# Editing a nanobody against YgiN

The target is the quinol monooxygenase YgiN from Kineococcus.

Target sequence: MSTPTAPGGPDGTNTYVLVVVLRARPGRAGQVLTRLHELAEVSLAEPGCLQYRVHRDVDDPATFALYEEWQDEAAWQRHDTGAQVVELLEALTPDLADPIAVRRLLPS

Starting nanobody, numbered sequentially like the target: EVQLVESGGGLVQAGGSLRLSCVASGIPLDPILQAWYRQPPGNERDWVATIMRKGTSYADSVKGRFTVSRDNAKNTLYLQMNSLEPEDTATYYCWDYRKQIWGQGTLVTVSS

This is the structural model for those sequences.
Amino acid sequence: MSTPTAPGGPDGTNTYVLVVVLRARPGRAGQVLTRLHELAEVSLAEPGCLQYRVHRDVDDPATFALYEEWQDEAAWQRHDTGAQVVELLEALTPDLADPIAVRRLLPS
Amino acid sequence: EVQLVESGGGLVQAGGSLRLSCVASGIPLDPILQAWYRQPPGNERDWVATIMRKGTSYADSVKGRFTVSRDNAKNTLYLQMNSLEPEDTATYYCWDYRKQIWGQGTLVTVSS
């Protein structure tokens, strides 16, 4: 049994879901949030982006989480390695206190 | 199995220099983003330096003294540390964005 995985579909089966957590350095939360909204806007315009939402942590105003859903892994990989996203990461990274944490999710 | 292994730490006098290495095994370093962090004894881990495809960035406390670089052919990330101060004493860790992995760390002790 070695068939290609079916592409992500409208029914949500085989979609590629992840959460990204970021923590801004002291005094940089505004800049980080601005960059994350730019990233969300760009991402939602990409083929295969199904959801891209920016959240703030309830207890820590410097911590943010992105909920992302992509049609399939290939769509996400094109996003993650694309020049536009790499440029946004480069601008964002000096403002971050922690490494960007990424967790792949499955429905439970 | 994918691993990052730091080396090059040790005991050094204030004002001295060390070069840390981080070698990736199993799978090549992701060409997009790696970083160095450090954890001083009894404190939280702090960001030190980041290297991306098009640039580098540094924490204010190390700017001008530390240089991060990458040799993709050797699958190795480097941190050159000059003009070391006692406040640089920490365990230094490398981190890879795409793989979401840390190394096990290498201890740097700077004596006054």

All structures and outcomes here are computed, and none has been checked by experiment.

## The CDR2 and CDR3 faces

Is Thr50→Gln + Lys54→Asn + Gln100→Ile bad news for binding? No, it is predicted to be neither good nor bad, so the starting design remains the current lead. In CDR2, position 50 still rests on target Thr93, while 54 grazes target Val86 instead of Glu90. In CDR3, isoleucine cannot make glutamine's hydrogen bonds to the backbone of target Ile100 and Val102, and lies against Ala101 and Arg103. The pose shifts, and a new salt bridge from binder Asp46 to target Arg25 may compensate.

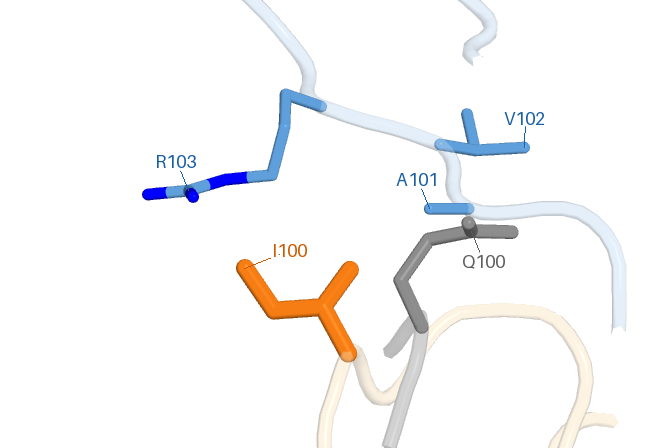
Gln100→Ile by target Ala101, Val102 and Arg103, with the old binder laid onto the new pose (old side chain gray, new orange, target blue). The close-ups each come from a single predicted structure, whose polar contacts are dashed; only those that persist from model to model count as bonds in the text.

Does Lys54→Arg + Ser57→Val + Tyr97→Lys make a weaker binder? Yes, it is predicted to be far weaker, and is dropped. Binder Tyr97 hydrogen-bonded to target Asp80 and lay against Leu89 and Ile100, while 54 and 57 only brushed the target. The variant cannot be placed reliably, and no single edit can be blamed.

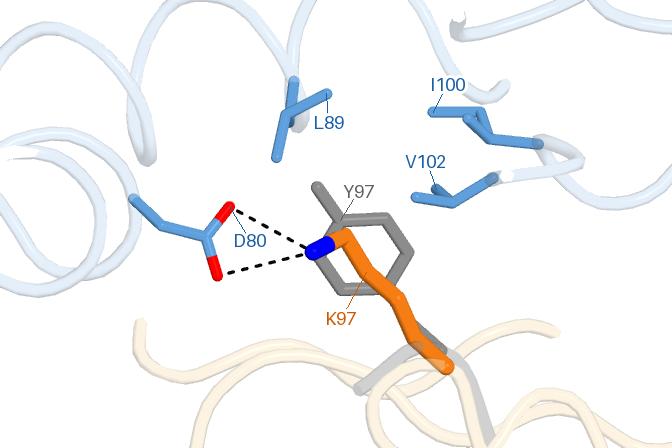
Tyr97→Lys with target Asp80, Leu89, Ile100 and Val102.

How does Leu33→Phe + Thr50→Leu + Met52→Asn look? Promising: predicted binding improves, and this becomes the current lead. In CDR1, Phe33 reaches target Leu89, where leucine only skimmed Thr93. Binder Leu50 covers target Glu90 as well as Thr93. Binder Asn52 gives up methionine's contact with target Leu89, but meets Val86 and hydrogen-bonds to Glu90. Nonpolar cover plus a polar partner plausibly suits this mixed helix surface, though the edits share the credit.

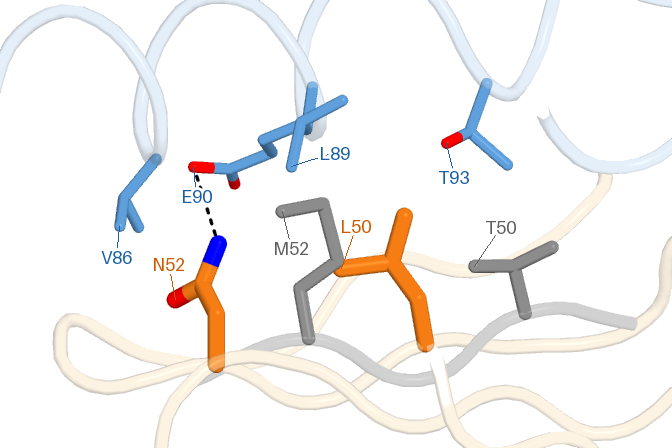
Met52→Asn and Thr50→Leu with target Val86, Leu89, Glu90 and Thr93.

What happens to binding with Gly55→Arg? It is predicted to go down, so the edit is set aside. Arginine forms a salt bridge with target Glu90 where glycine had no lasting contact, but binder Phe33 loses target Leu89. With these neighbours, the charge pair may not repay the lost packing.

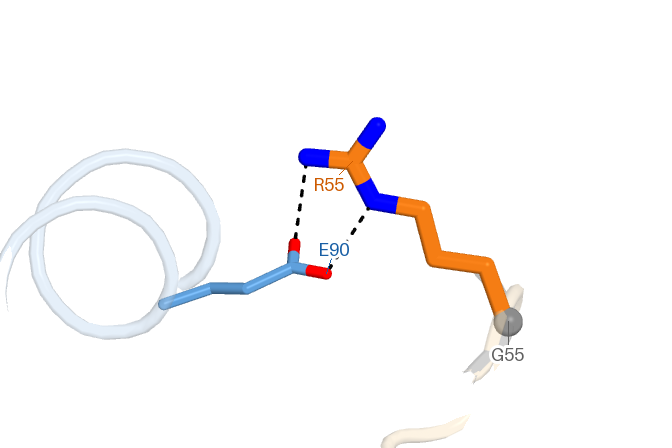
Gly55→Arg with target Glu90.

Could Tyr97→Lys alone cost the binder some grip? No, the modelled grip stays about the same, as does the current lead. Lysine turns the hydrogen bond with target Asp80 into a salt bridge, and its long chain still reaches Leu89. That may offset binder Gln100 losing its hold on target Ile100 and Ala101.

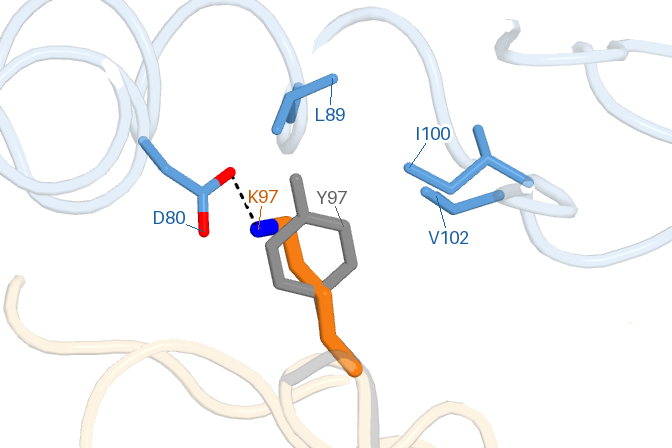
Tyr97→Lys with target Asp80, Leu89, Ile100 and Val102.

## The rim and centre of the interface

Is Pro28→Thr bad news? No, it is good news for predicted binding, and joins the current lead. Neither residue keeps contact with the target, so contacts do not explain the gain. Removing proline's rigid ring might let CDR1 settle differently.

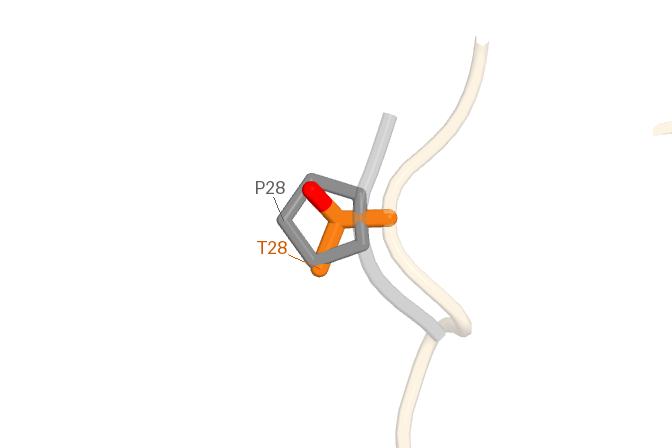
Pro28→Thr, with no target residue close enough to draw.

Does Leu50→Thr + Arg53→Tyr + Tyr97→Lys weaken binding? No, predicted binding is about unchanged, and the current lead stands. Binder Thr50 loses target Glu90 and just grazes Thr93. Position 53 moves its hydrogen bond from the backbone of target Thr81 to that of Ala83, and its ring meets Val86. Binder Lys97 pairs with target Asp80 and keeps Leu89, but loses Ile100 and Val102. Gains and losses may cancel.

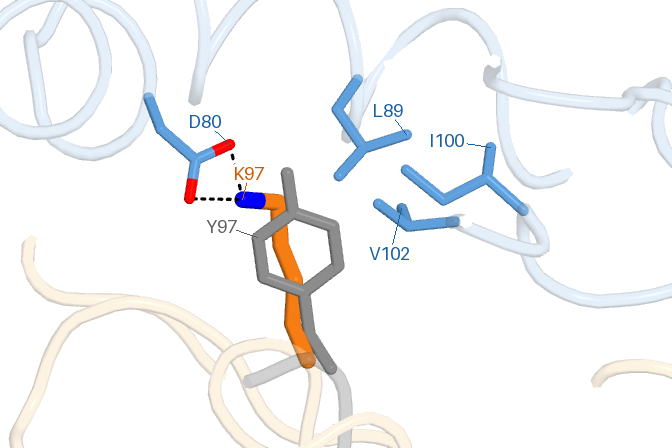
Tyr97→Lys with target Asp80, Leu89, Ile100 and Val102.

How does Leu50→Gly + Lys54→Tyr + Tyr97→Ser look? Very poor: predicted binding deteriorates sharply, no trustworthy pose emerges, and the variant is discarded. Glycine and serine are probably too small to cover what binder Leu50 and Tyr97 covered, and tyrosine lacks the charge that paired binder Lys54 with target Glu87. Their separate effects are unknown.

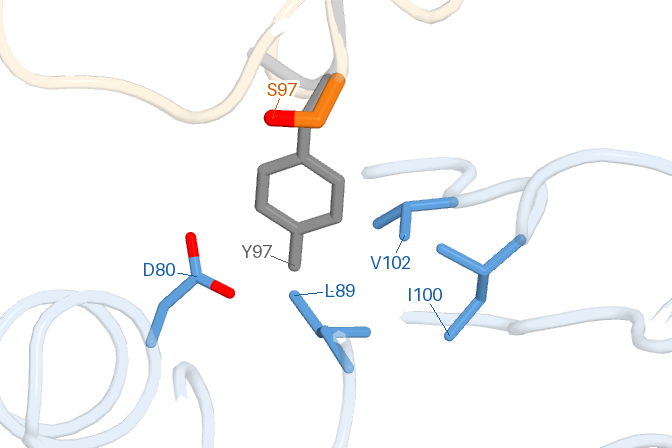
Tyr97→Ser, laid onto the earlier design's pose, with target Asp80, Leu89, Ile100 and Val102.

What happens with Ser57→Lys + Trp95→Val + Gln100→Asn? Predicted binding falls steeply, the placement becomes uncertain, and the current lead is kept. Binder Ser57 only brushed target Glu90, but Trp95 lay on target Pro99, and Gln100 bonded to the backbone of target Ile100 and Val102. The shorter valine and asparagine may not reach, though neither is tested alone.

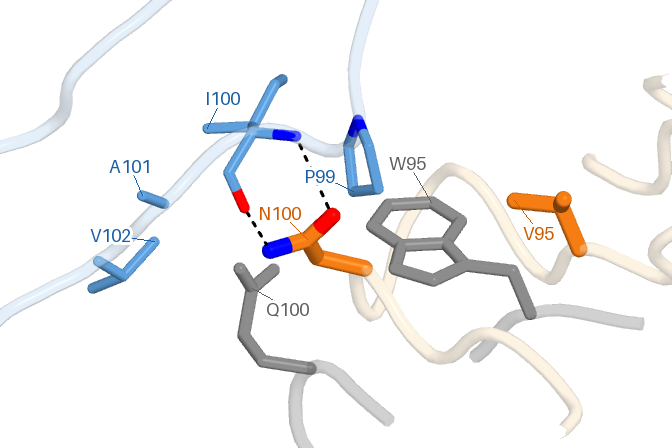
Gln100→Asn and Trp95→Val with target Pro99, Ile100, Ala101 and Val102.

## Around the target's Asp80 and Glu87

Could Lys54→Asp loosen the grip? No, the modelled grip tightens, making this the current lead. The salt bridge to target Glu87 disappears, and aspartate finds no regular partner. Elsewhere, binder Tyr97 loses target Val102, while binder Arg98 gains a salt bridge with target Asp80. The benefit therefore seems indirect.

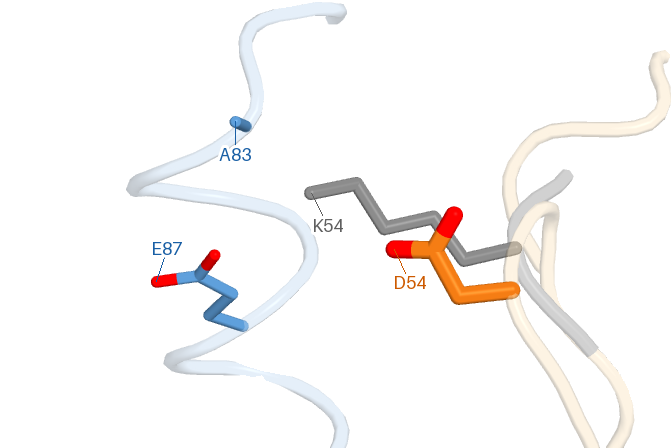
Lys54→Asp with target Ala83 and Glu87.

Is Gln34→Val bad news? No, it is predicted to be neutral, and is not carried forward. Neither side chain at this CDR1 position engages the target, and binder Tyr97 regaining target Val102 makes no clear difference.

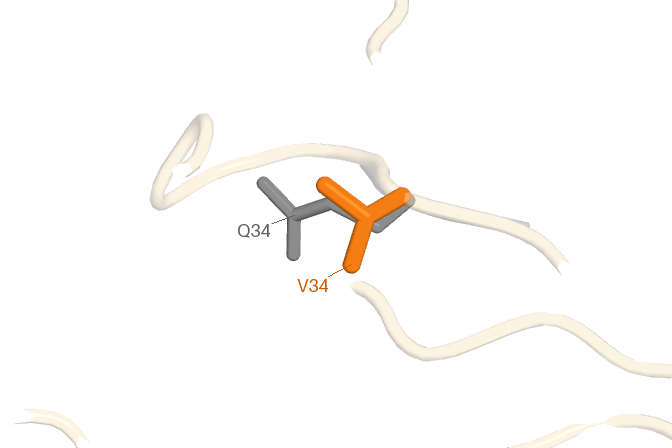
Gln34→Val, with no target residue close enough to draw.

Does Arg98→Gly make a weaker binder? Yes, far weaker in the prediction, so arginine stays. It hydrogen-bonded to target Gln77, paired with Asp80 and leaned on Thr81, and glycine does none of this. Despite gains elsewhere, binder Asn52, Arg53 and Ser57 also lose contacts. Glycine's flexibility may therefore matter alongside the missing side chain.

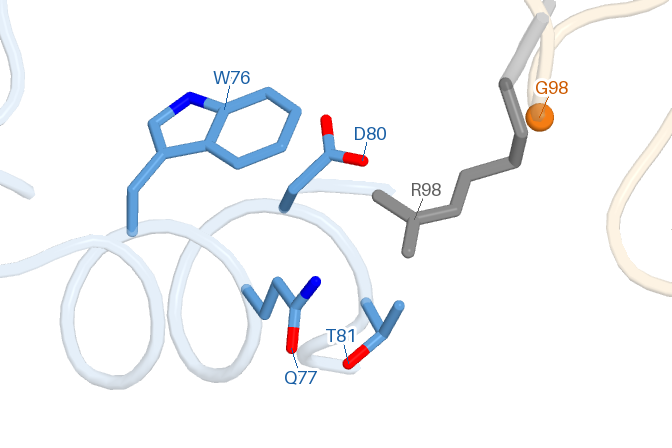
Arg98→Gly with target Trp76, Gln77, Asp80 and Thr81.

## CDR2 beside the target's Thr81 and Glu90

How does Phe33→Trp + Arg53→Tyr + Ser57→Asp look? Very poor: predicted binding drops heavily, and the current lead holds. Binder Trp33 keeps target Leu89, but Tyr53 trades the bond to target Thr81's backbone for contact with Val86. Binder Asp57 loses serine's hydrogen bond to target Glu90, and binder Asp54 ends up near target Glu87. Repulsion between acids may contribute, especially as Tyr53 was tolerated in an earlier combination.

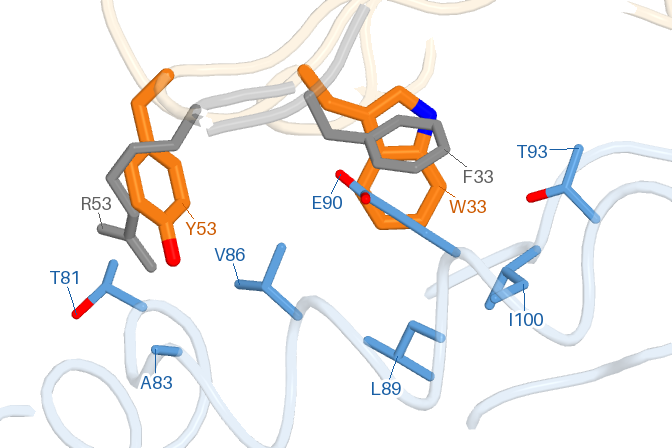
Arg53→Tyr and Phe33→Trp with target Thr81, Val86, Leu89 and Glu90.

What happens with Arg53→Lys? Predicted binding goes far down, and the edit is rejected. Lysine keeps the charge but loses the hydrogen bond to target Thr81's backbone. Binder Asn52 also leaves target Val86, and binder Ser57 leaves Glu90. Reaching the target's backbone seems to matter more here than charge.

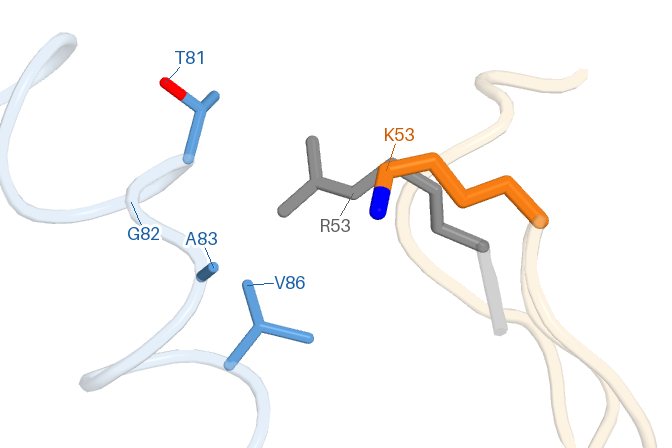
Arg53→Lys with target Thr81, Gly82, Ala83 and Val86.

Could Asn52→Tyr cost some grip? Yes, the modelled grip loosens greatly, so the current lead remains. Tyrosine still hydrogen-bonds to target Glu90 and now lies against it, but leaves Val86. Binder Leu50 and Ser57 lose target Glu90, and Arg53 loses Thr81, suggesting that the ring crowds its neighbours.

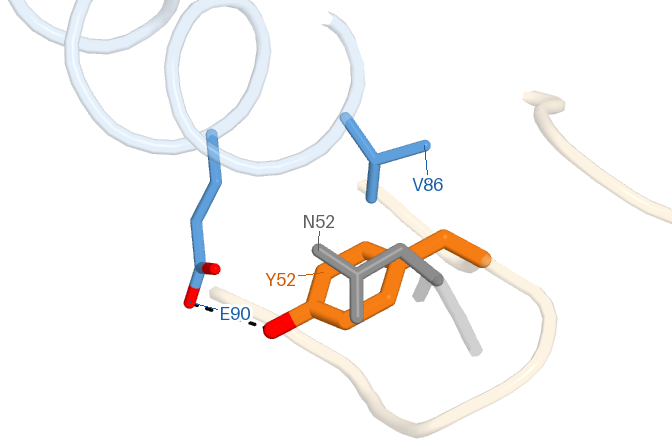
Asn52→Tyr with target Val86 and Glu90.

Is Asn52→Ser + Gly55→Arg + Arg98→Asn bad news? No, predicted binding improves, and this becomes the current lead. Binder Ser52 leaves target Val86 but nestles against Glu90, keeping the hydrogen bond. Binder Arg55 forms a salt bridge with that glutamate, while Ser57 lets go of it. This time binder Phe33 keeps target Leu89 and adds Glu90, and Tyr97 regains target Val102. Binder Asn98 makes none of arginine's contacts, so those are dispensable in this setting. The smaller serine may make room for Arg55, but no edit can be credited alone.

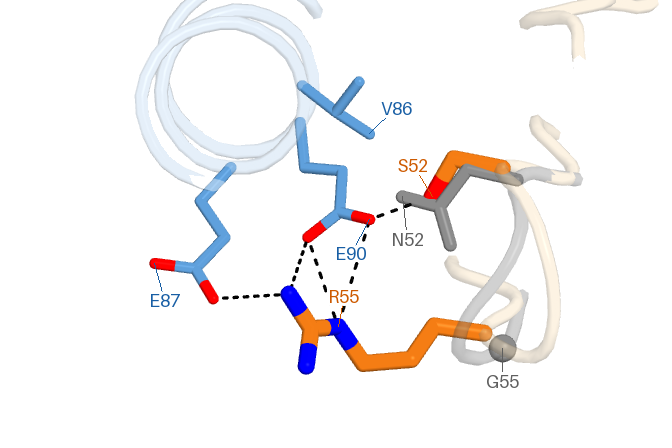
Asn52→Ser and Gly55→Arg with target Val86, Glu87 and Glu90.

## The whole interface

That design is the best overall, with a confidently modelled interface and far better predicted binding than the start. It carries Pro28→Thr + Leu33→Phe + Thr50→Leu + Met52→Ser + Lys54→Asp + Gly55→Arg + Arg98→Asn.

Final sequence: EVQLVESGGGLVQAGGSLRLSCVASGITLDPIFQAWYRQPPGNERDWVALISRDRTSYADSVKGRFTVSRDNAKNTLYLQMNSLEPEDTATYYCWDYNKQIWGQGTLVTVSS

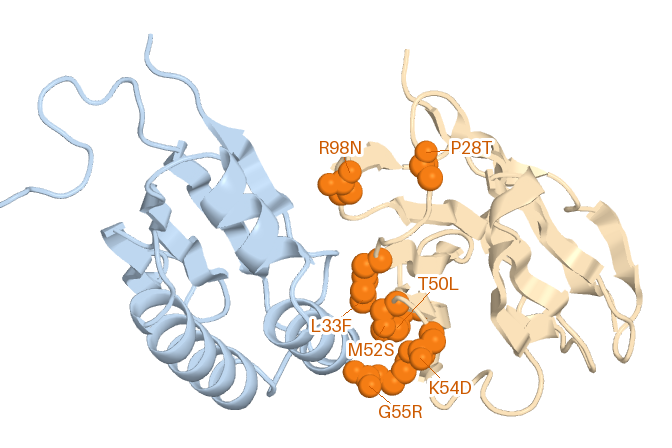
The final complex, with the target pale blue, the binder pale orange and side chains that differ from the start as orange spheres.

Against the target's Leu89, Glu90 and Thr93, the predictions favor nonpolar cover from binder Phe33 and Leu50, with a small hydrogen-bonding residue at 52. Binder Arg55 appears useful only with suitable neighbours. Binder position 53 does best reaching the target's backbone, as arginine does at Thr81. Position 97 suits a long side chain that bonds to target Asp80 and touches Leu89, either tyrosine or, in some settings, lysine.

The favored design also keeps binder Tyr37, Trp95 and Trp102 on target Pro99, and binder Gln100 bonded to the backbone of target Ile100 and Val102. In the binder's framework, Trp47 covers target Thr93 and Pro94, while Glu44 and Asp46 pair with target Arg23 and Arg25.

The predictions disfavor tyrosine at binder position 52, lysine at 53, glycine at 98, and combinations that shrink several contact residues together. They also caution against judging an edit by its salt bridge alone, without checking what its neighbours gain or lose.